Antibody recognition of an HTH cro/C1-type domain-containing protein

A largely helical protein surface poses a mixed chemical problem. Much of its backbone is already hydrogen-bonded, and its nonpolar side chains lie among charged and polar groups that are costly to remove from water. An antibody Fv faced such a site on an HTH cro/C1-type domain-containing protein. All structures and outcomes described here came from computational prediction, and none was measured.

Target sequence: MQIRPIHTDQDYRAALKQVSVLFDNEPEPGTPEGDYFDVMITLIEAYEARQFPVDLPNPIEAIKFRMEQSGLSAADLAPAIGRTNRVYEVLNGKRALTLPMIWKLHQLFGIPAQSLIKPGKSV

Starting antibody: VH: EVQLLESGGGLVQPGGSLRLSCAASGFISLQDMLSWVRQAPGKGLEWVSSILVSGGRTYYADSVKGRFTISRDNSKNTLYLQMNSLRAEDTAVYYCARLNFDDESDDKDPHVWGQGTTVTVSS VL: QAVLTQPASLSASPGASASLTCTLRSGLSIGLYTVYWYQQKPGSPPQYLLRYMTDSDKQQGSGVPSRFSGSKDASANAGILLISGLQSEDEADYYCMIIHNNEEVFGGGTKLTVL

The predicted pose of the binder on its target:
Amino acid sequence: MQIRPIHTDQDYRAALKQVSVLFDNEPEPGTPEGDYFDVMITLIEAYEARQFPVDLPNPIEAIKFRMEQSGLSAADLAPAIGRTNRVYEVLNGKRALTLPMIWKLHQLFGIPAQSLIKPGKSV
Amino acid sequence: EVQLLESGGGLVQPGGSLRLSCAASGFISLQDMLSWVRQAPGKGLEWVSSILVSGGRTYYADSVKGRFTISRDNSKNTLYLQMNSLRAEDTAVYYCARLNFDDESDDKDPHVWGQGTTVTVSS
Amino acid sequence: QAVLTQPASLSASPGASASLTCTLRSGLSIGLYTVYWYQQKPGSPPQYLLRYMTDSDKQQGSGVPSRFSGSKDASANAGILLISGLQSEDEADYYCMIIHNNEEVFGGGTKLTVL
């Protein structure tokens, strides 16, 4: 398997096809195939960031999106956040979303941690 | 101090039904998740079902979906597991458990287990 | 699909240390999960030992000796339970667990033998 830079839309689409074939038989990390997969994903993401820049939703919108997608009520979020009034305070932006809340929202409800930690300008 | 006591185990034929009960004493929080976890003879721990105290949302392992129903009494002090269409592979010790997600709690034992009740499914 | 893998058995001498691993399969990062640890002796229910998310977000169970500690090995994608100064009473089965999509995911358990 050969790794090549992604410069054009054609390169990008070819890279997507190559990676999609590996999803059916995902390679183990640390093997040559697994290393190839990880590098290709990194290159694809770098191209996407250059060609299709998008703003990530703020953390509150990410939570609301998952609630709508999964049919979750504010009461369902209580294990992650606390009493229902605290949940509404977080959803209305009146209470800060803490790292412990973020970890629990991710673990319990599958919300990507990246979406809850609004990407900062620092790496 | 949360304490849990299971009951309702016994010998049952394949295809039969049993209802397990778990009496809870002490404070049950809105940040609690109540669960049933089973352990077949000589085997490891297997999660069966959970219910969120806030909102009452329920979750089931694939191996029991459609056959088992977790519920709570309106008094909120008793957890139930209704087990229908029992199979030999359901033979296990069934533990009731409470997991508390409140990081601000003084409770140093966030995951409390009962003593277990034995279910034997045999011809 | 979240899967935790533990070695089936481990032996160590009294006074030595045991490092019990709990490996999360590829596609999920152990760094994003709180790892819970339990001890189980024959005929008894599991007992909570500790949980570890980060060095600043961890908790030791009531009465659990400080010679039990949790950590993570990011390169192995694993949670670690370290038991130092092994005593004969530490001989038991040890389970790890994570919460993934509201499901409690247990490892298969490690039988620790103190020789």

Residues are numbered sequentially along each chain. Antibody residues are marked heavy or light, and all others belong to the target. In the starting design, the heavy chain gathered around Pro79 and formed salt bridges with Asp76, Arg86 and Lys104, while the light chain lay along the helix bearing Trp103, His106, Gln107 and Leu108.

The first variant carried light His100→Leu in CDR-L3, where the histidine had only grazed Gln107. Predicted binding was weaker, and the starting design remained the running best. The variant could not be placed reliably on the target, and so faint an original contact did not explain the loss.

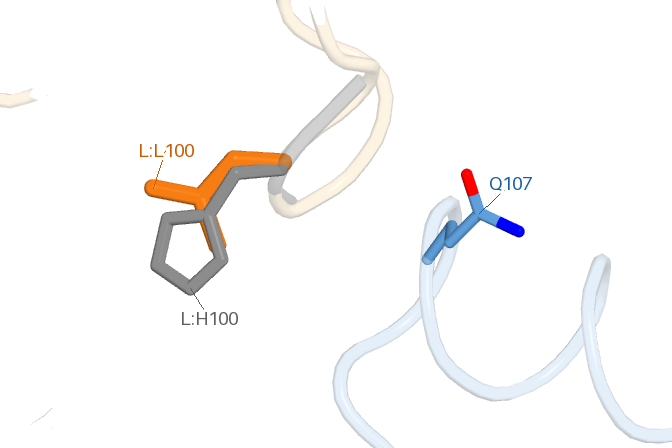
Light His100→Leu is shown near Gln107, with the old side chain gray, the new one orange and the target blue. The close-ups each come from a single predicted structure, whose polar contacts are dashed; the discussion ignores those that don't recur across predictions.

Light Asn101→Arg changed the neighboring residue, whose backbone was hydrogen-bonded to that of Gln107. Predicted binding was reduced, and no dependable model of the complex emerged. Arginine has the same backbone groups, so its length or charge may have been hard to accommodate.

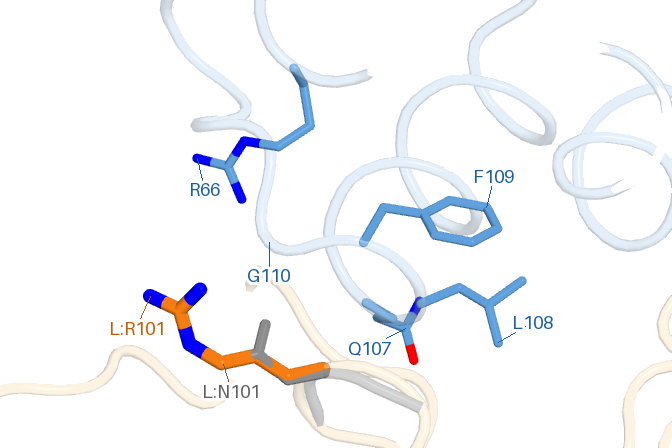
Light Asn101→Arg is shown with target Arg66 and Gln107 through Gly110.

Light Asn101→Lys was then combined with light Asn102→Ala. The two asparagines had bonded to the backbones of Gln107 and Leu108, respectively. The pair gave weaker predicted binding and an uncertain placement. A long, positive side chain at light position 101 was again a plausible cause, although this variant alone could not separate the substitutions.

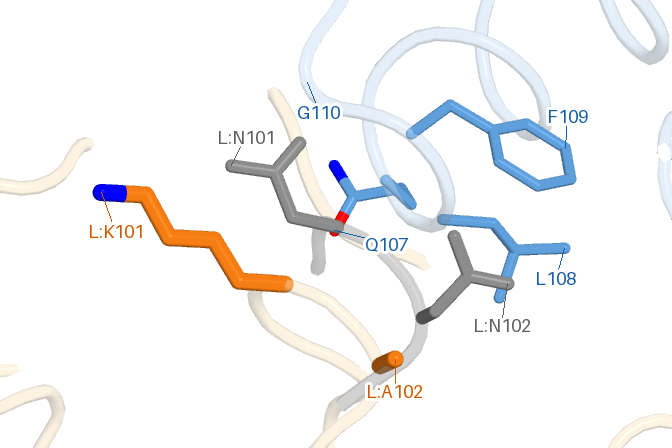
Light Asn101→Lys and light Asn102→Ala are shown with target Gln107 through Gly110.

In CDR-H1, heavy Gln31→Thr replaced a residue that hydrogen-bonded to the Pro79 backbone and rested against Pro79 and Gly82. Predicted binding fell below that of the running best. The new contacts could not be established, but the shorter, branched threonine probably lacked glutamine's reach.

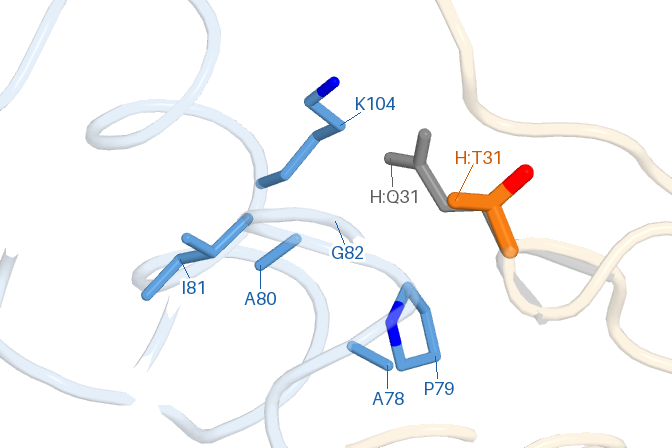
Heavy Gln31→Thr is shown with target Ala78 through Gly82 and Lys104.

Heavy Leu30→Asp, in the same loop, removed a leucine that brushed Ala78, Pro79 and Arg83. Predicted binding was stronger, and this variant became the running best. The aspartate made only glancing contact with Ala78 and Pro79. A carboxylate may have suited this peripheral position near the positive Arg83, but no salt bridge appeared, and the contacts left the gain unexplained.

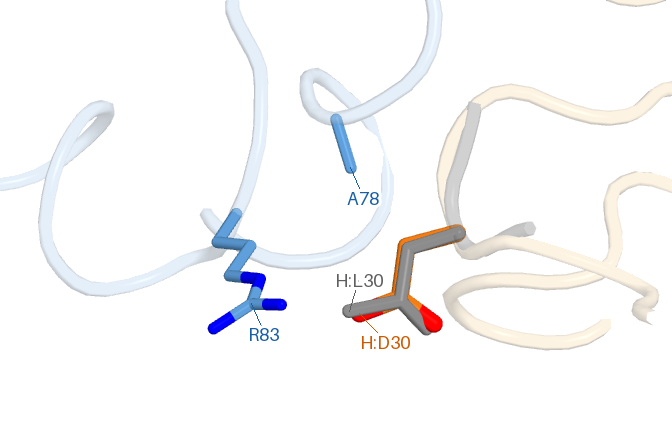
Heavy Leu30→Asp is shown with target Ala78 and Arg83.

With heavy Asp30 carried forward, light Met53→Leu altered the CDR-L2 residue lying against Trp103. The substitution reduced predicted binding. Leucine still met Trp103, which suggested a difference in fit: the flexible, unbranched methionine may have followed the indole ring more closely.

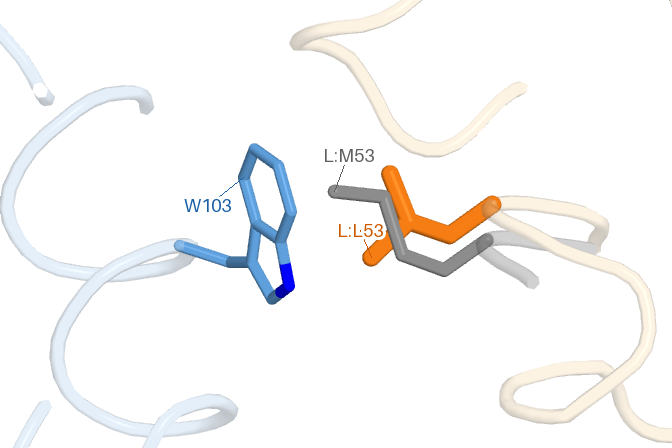
Light Met53→Leu is shown with target Trp103.

Heavy Leu52→Val and heavy Tyr59→Asn came together in CDR-H2, where the leucine lay against Pro79 and the tyrosine skimmed Phe109. Predicted binding was essentially unchanged, and neither was kept. Valine maintained the Pro79 contact, while asparagine had no consistent partner. Elsewhere, heavy Gln31 gained a hydrogen bond to the Ala78 backbone and light Tyr33 met His106, but light Asn102 lost its packing against Leu108. These shifts may have offset one another.

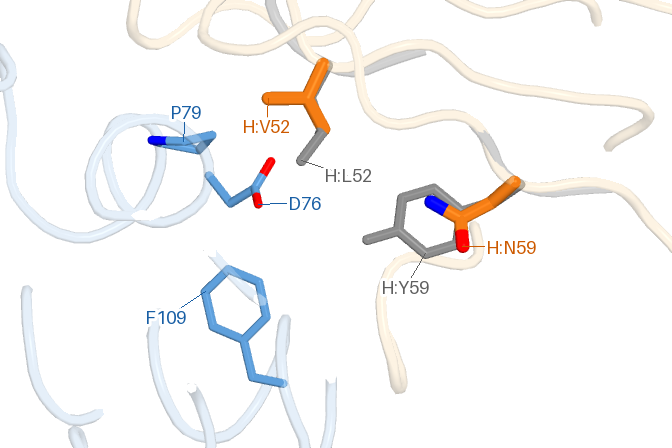
Heavy Leu52→Val and heavy Tyr59→Asn are shown with target Asp76, Pro79 and Phe109.

Light Met53→Tyr put an aromatic ring in place of the methionine beside Trp103. Predicted binding was much weaker, with no reliable bound arrangement. Together with the leucine result, this suggested that the space favored a slender, adaptable side chain over a branched or rigid one.

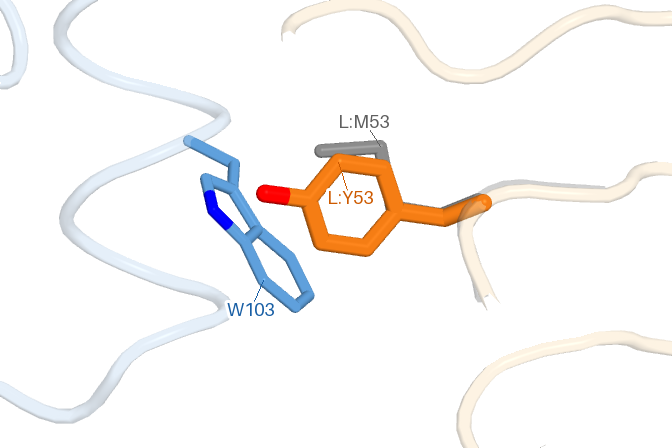
Light Met53→Tyr is shown with target Trp103.

Another CDR-H2 variant joined heavy Ser54→Phe with heavy Tyr59→Phe. The serine had hydrogen-bonded to the Ala75 backbone, and the tyrosine had scarcely reached Phe109. A large reduction in predicted binding followed, and the complex could not be modelled with confidence. Exchanging a small hydrogen-bond donor for a bulky ring seemed the likelier cause, though neither substitution was tested alone.

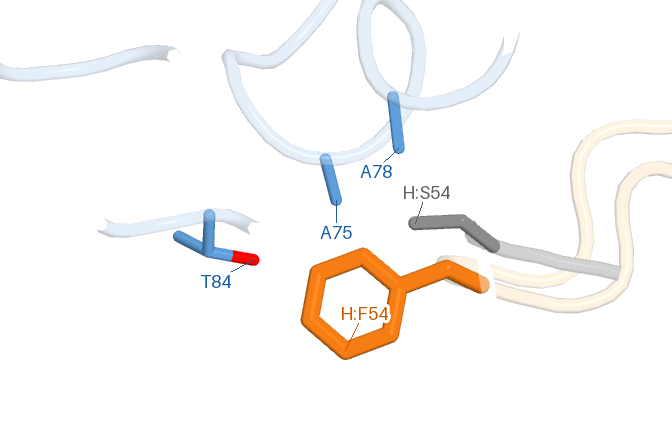
Heavy Ser54→Phe is shown with target Ala75, Ala78 and Thr84.

Heavy Ser54→Thr changed the same partner of Ala75, this time alongside light Thr34→Lys in CDR-L1, where the threonine's backbone had bonded to Gln107. Predicted binding was far weaker, and the new contacts were uncertain. The added methyl group could have crowded the target backbone, or the lysine could have brought unwelcome bulk and charge.

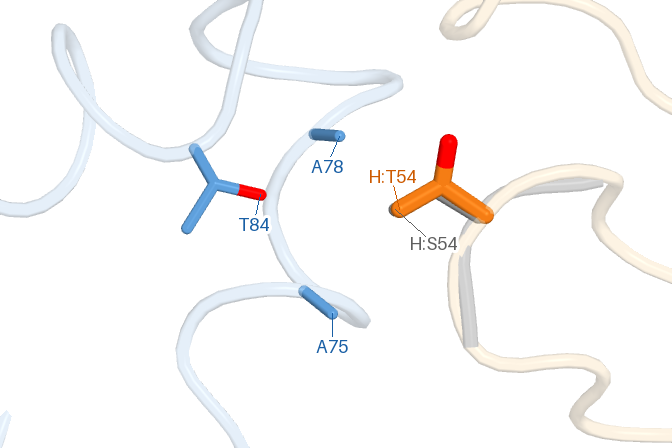
Heavy Ser54→Thr is shown with target Ala75, Ala78 and Thr84.

Light Asn102→Ala was next made by itself. In the running best, this asparagine leaned on Leu108 and bonded to its backbone through both main chain and side chain. Predicted binding was greatly improved, and the substitution was carried forward. Alanine kept the packing and made backbone-to-backbone hydrogen bonds with both Gln107 and Leu108, while light Ile99 gained contact with Gln107. The smaller residue probably let the loop settle more snugly against the helix end. The result also pointed to light Lys101 as the liability in the earlier pairing.

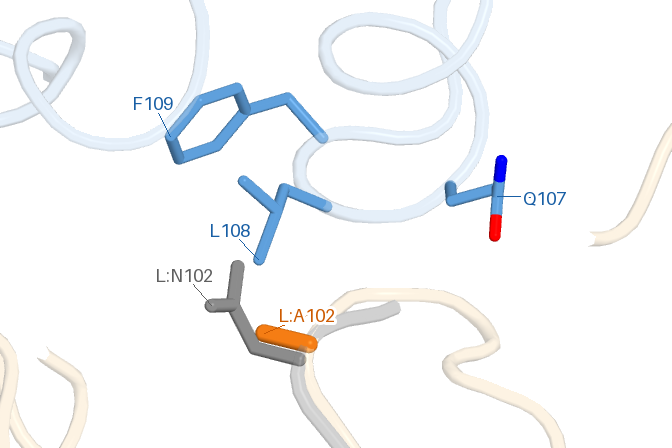
Light Asn102→Ala is shown with target Gln107, Leu108 and Phe109.

Heavy Phe101→Lys changed a CDR-H3 residue that nestled among Pro79, Lys104 and Leu108 and bonded to Lys104 through its backbone. Predicted binding was sharply reduced, leaving no trustworthy placement. The substitution presumably removed a broad nonpolar contact while setting a positive charge beside Lys104.

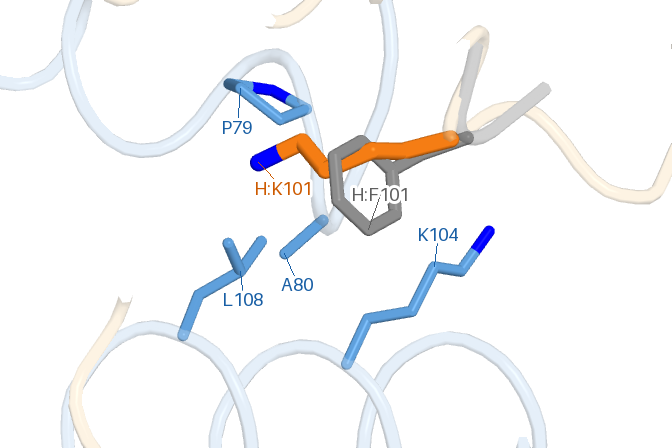
Heavy Phe101→Lys is shown with target Pro79, Ala80, Lys104 and Leu108.

In CDR-L1, light Leu32→Asp replaced a leucine resting against His106. This variant had weaker predicted binding than the running best. Aspartate only brushed His106 and Gln107, and was probably too short and polar to replace the packing. The same exchange had helped at heavy position 30, where leucine had little contact to lose.

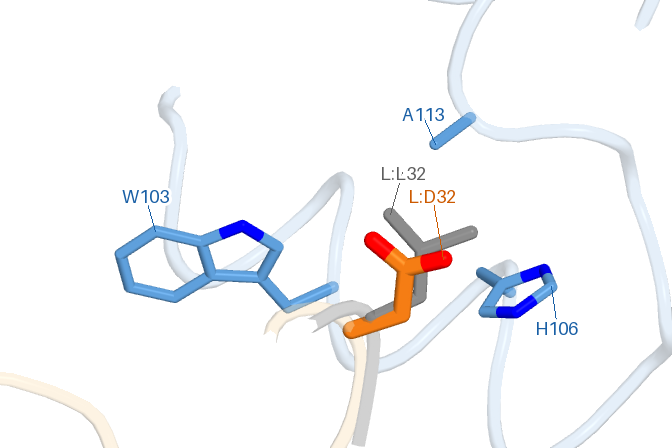
Light Leu32→Asp is shown with target Trp103, His106 and Ala113.

Light Ile99→Tyr and light His100→Tyr were paired in CDR-L3. The isoleucine had lain against Gln107 and Leu108, and the histidine had just reached Gln107. Predicted binding was reduced. Light Tyr99 retained only Leu108, light Tyr100 stayed marginal, and light Leu32 lost its contact with His106. The larger rings may have shifted the light chain, but their separate effects were unknown.

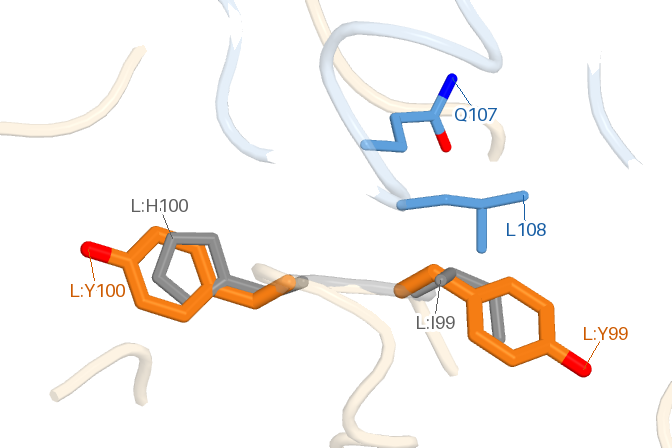
Light Ile99→Tyr and light His100→Tyr are shown with target Gln107 and Leu108.

Light Thr34→His exchanged the threonine whose backbone bonded to Gln107. The result was weaker predicted binding. Histidine lay against Gln107 without that bond, and heavy Arg57 lost its packing against Asp76. The bulkier side chain may have altered the seating of the whole antibody.

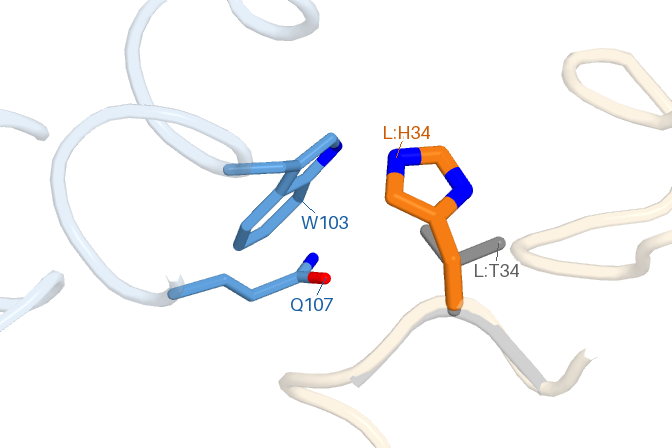
Light Thr34→His is shown with target Trp103 and Gln107.

Heavy Leu52→Ile was combined with heavy Gly55→Ser in CDR-H2. The leucine by then contacted Asp76, Pro79 and Phe109, while the glycine only grazed Ala75 and Asp76. Predicted binding was improved, and both entered the running best. Isoleucine kept the same partners, whereas serine fitted against Ala75 and Asp76 and hydrogen-bonded to the latter. Heavy Ser54 added packing against Ala75. Light Leu32 reached Ala113 and bonded to Gln107 through its backbone, as light Thr34 lost its own backbone bond to that residue. The new hydroxyl offered a plausible explanation, but the gain could be assigned only to the pair.

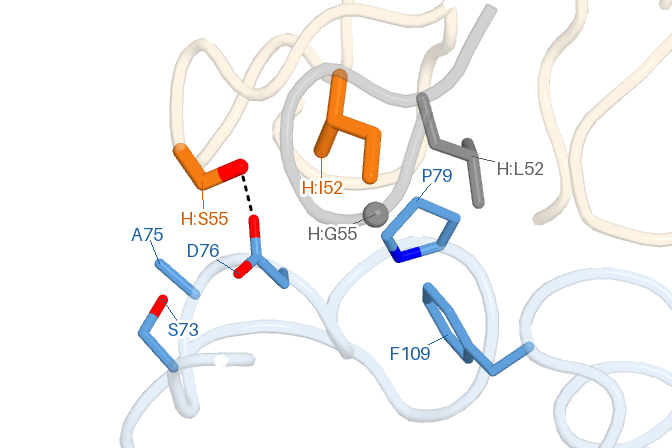
Heavy Leu52→Ile and heavy Gly55→Ser are shown with target Ser73, Ala75, Asp76, Pro79 and Phe109.

The best design overall carried heavy Leu30→Asp, heavy Leu52→Ile, heavy Gly55→Ser and light Asn102→Ala. Its interface was modelled with confidence, and its predicted binding was far stronger than that of the starting antibody.

Final antibody: VH: EVQLLESGGGLVQPGGSLRLSCAASGFISDQDMLSWVRQAPGKGLEWVSSIIVSSGRTYYADSVKGRFTISRDNSKNTLYLQMNSLRAEDTAVYYCARLNFDDESDDKDPHVWGQGTTVTVSS VL: QAVLTQPASLSASPGASASLTCTLRSGLSIGLYTVYWYQQKPGSPPQYLLRYMTDSDKQQGSGVPSRFSGSKDASANAGILLISGLQSEDEADYYCMIIHNAEEVFGGGTKLTVL

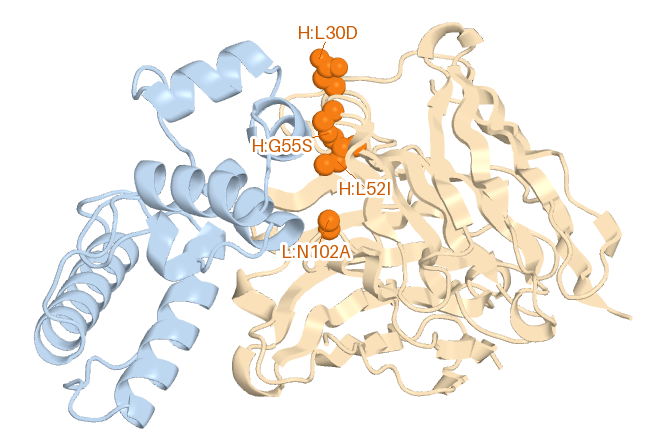
The whole final complex is shown with the target pale blue, the antibody pale orange and the side chains that differ from the start as orange spheres.

On the heavy chain, the predictions favored nonpolar cover for Pro79, from aromatic heavy Phe101 and an aliphatic residue at heavy position 52. Around these lay polar groups of suitable reach: the long heavy Gln31 for the Ala78 and Pro79 backbone, and small heavy Ser54 and heavy Ser55 for Ala75 and Asp76. Aspartate was preferred to leucine at peripheral heavy position 30. Salt bridges from heavy Arg57, heavy Asp103 and heavy Glu104 persisted, although these residues were never varied.

On the light chain, the predictions favored backbone pairing with Gln107 and Leu108, helped by a small residue at light position 102, along with nonpolar packing from light Leu32 and light Ile99 and flexible light Met53 against Trp103. They disfavored charge in place of heavy Phe101 or light Leu32, long positive side chains at light position 101, leucine at light position 100, and added bulk at light position 34. Larger residues at heavy position 54 and light position 99 also looked unfavorable, though only on the evidence of paired substitutions.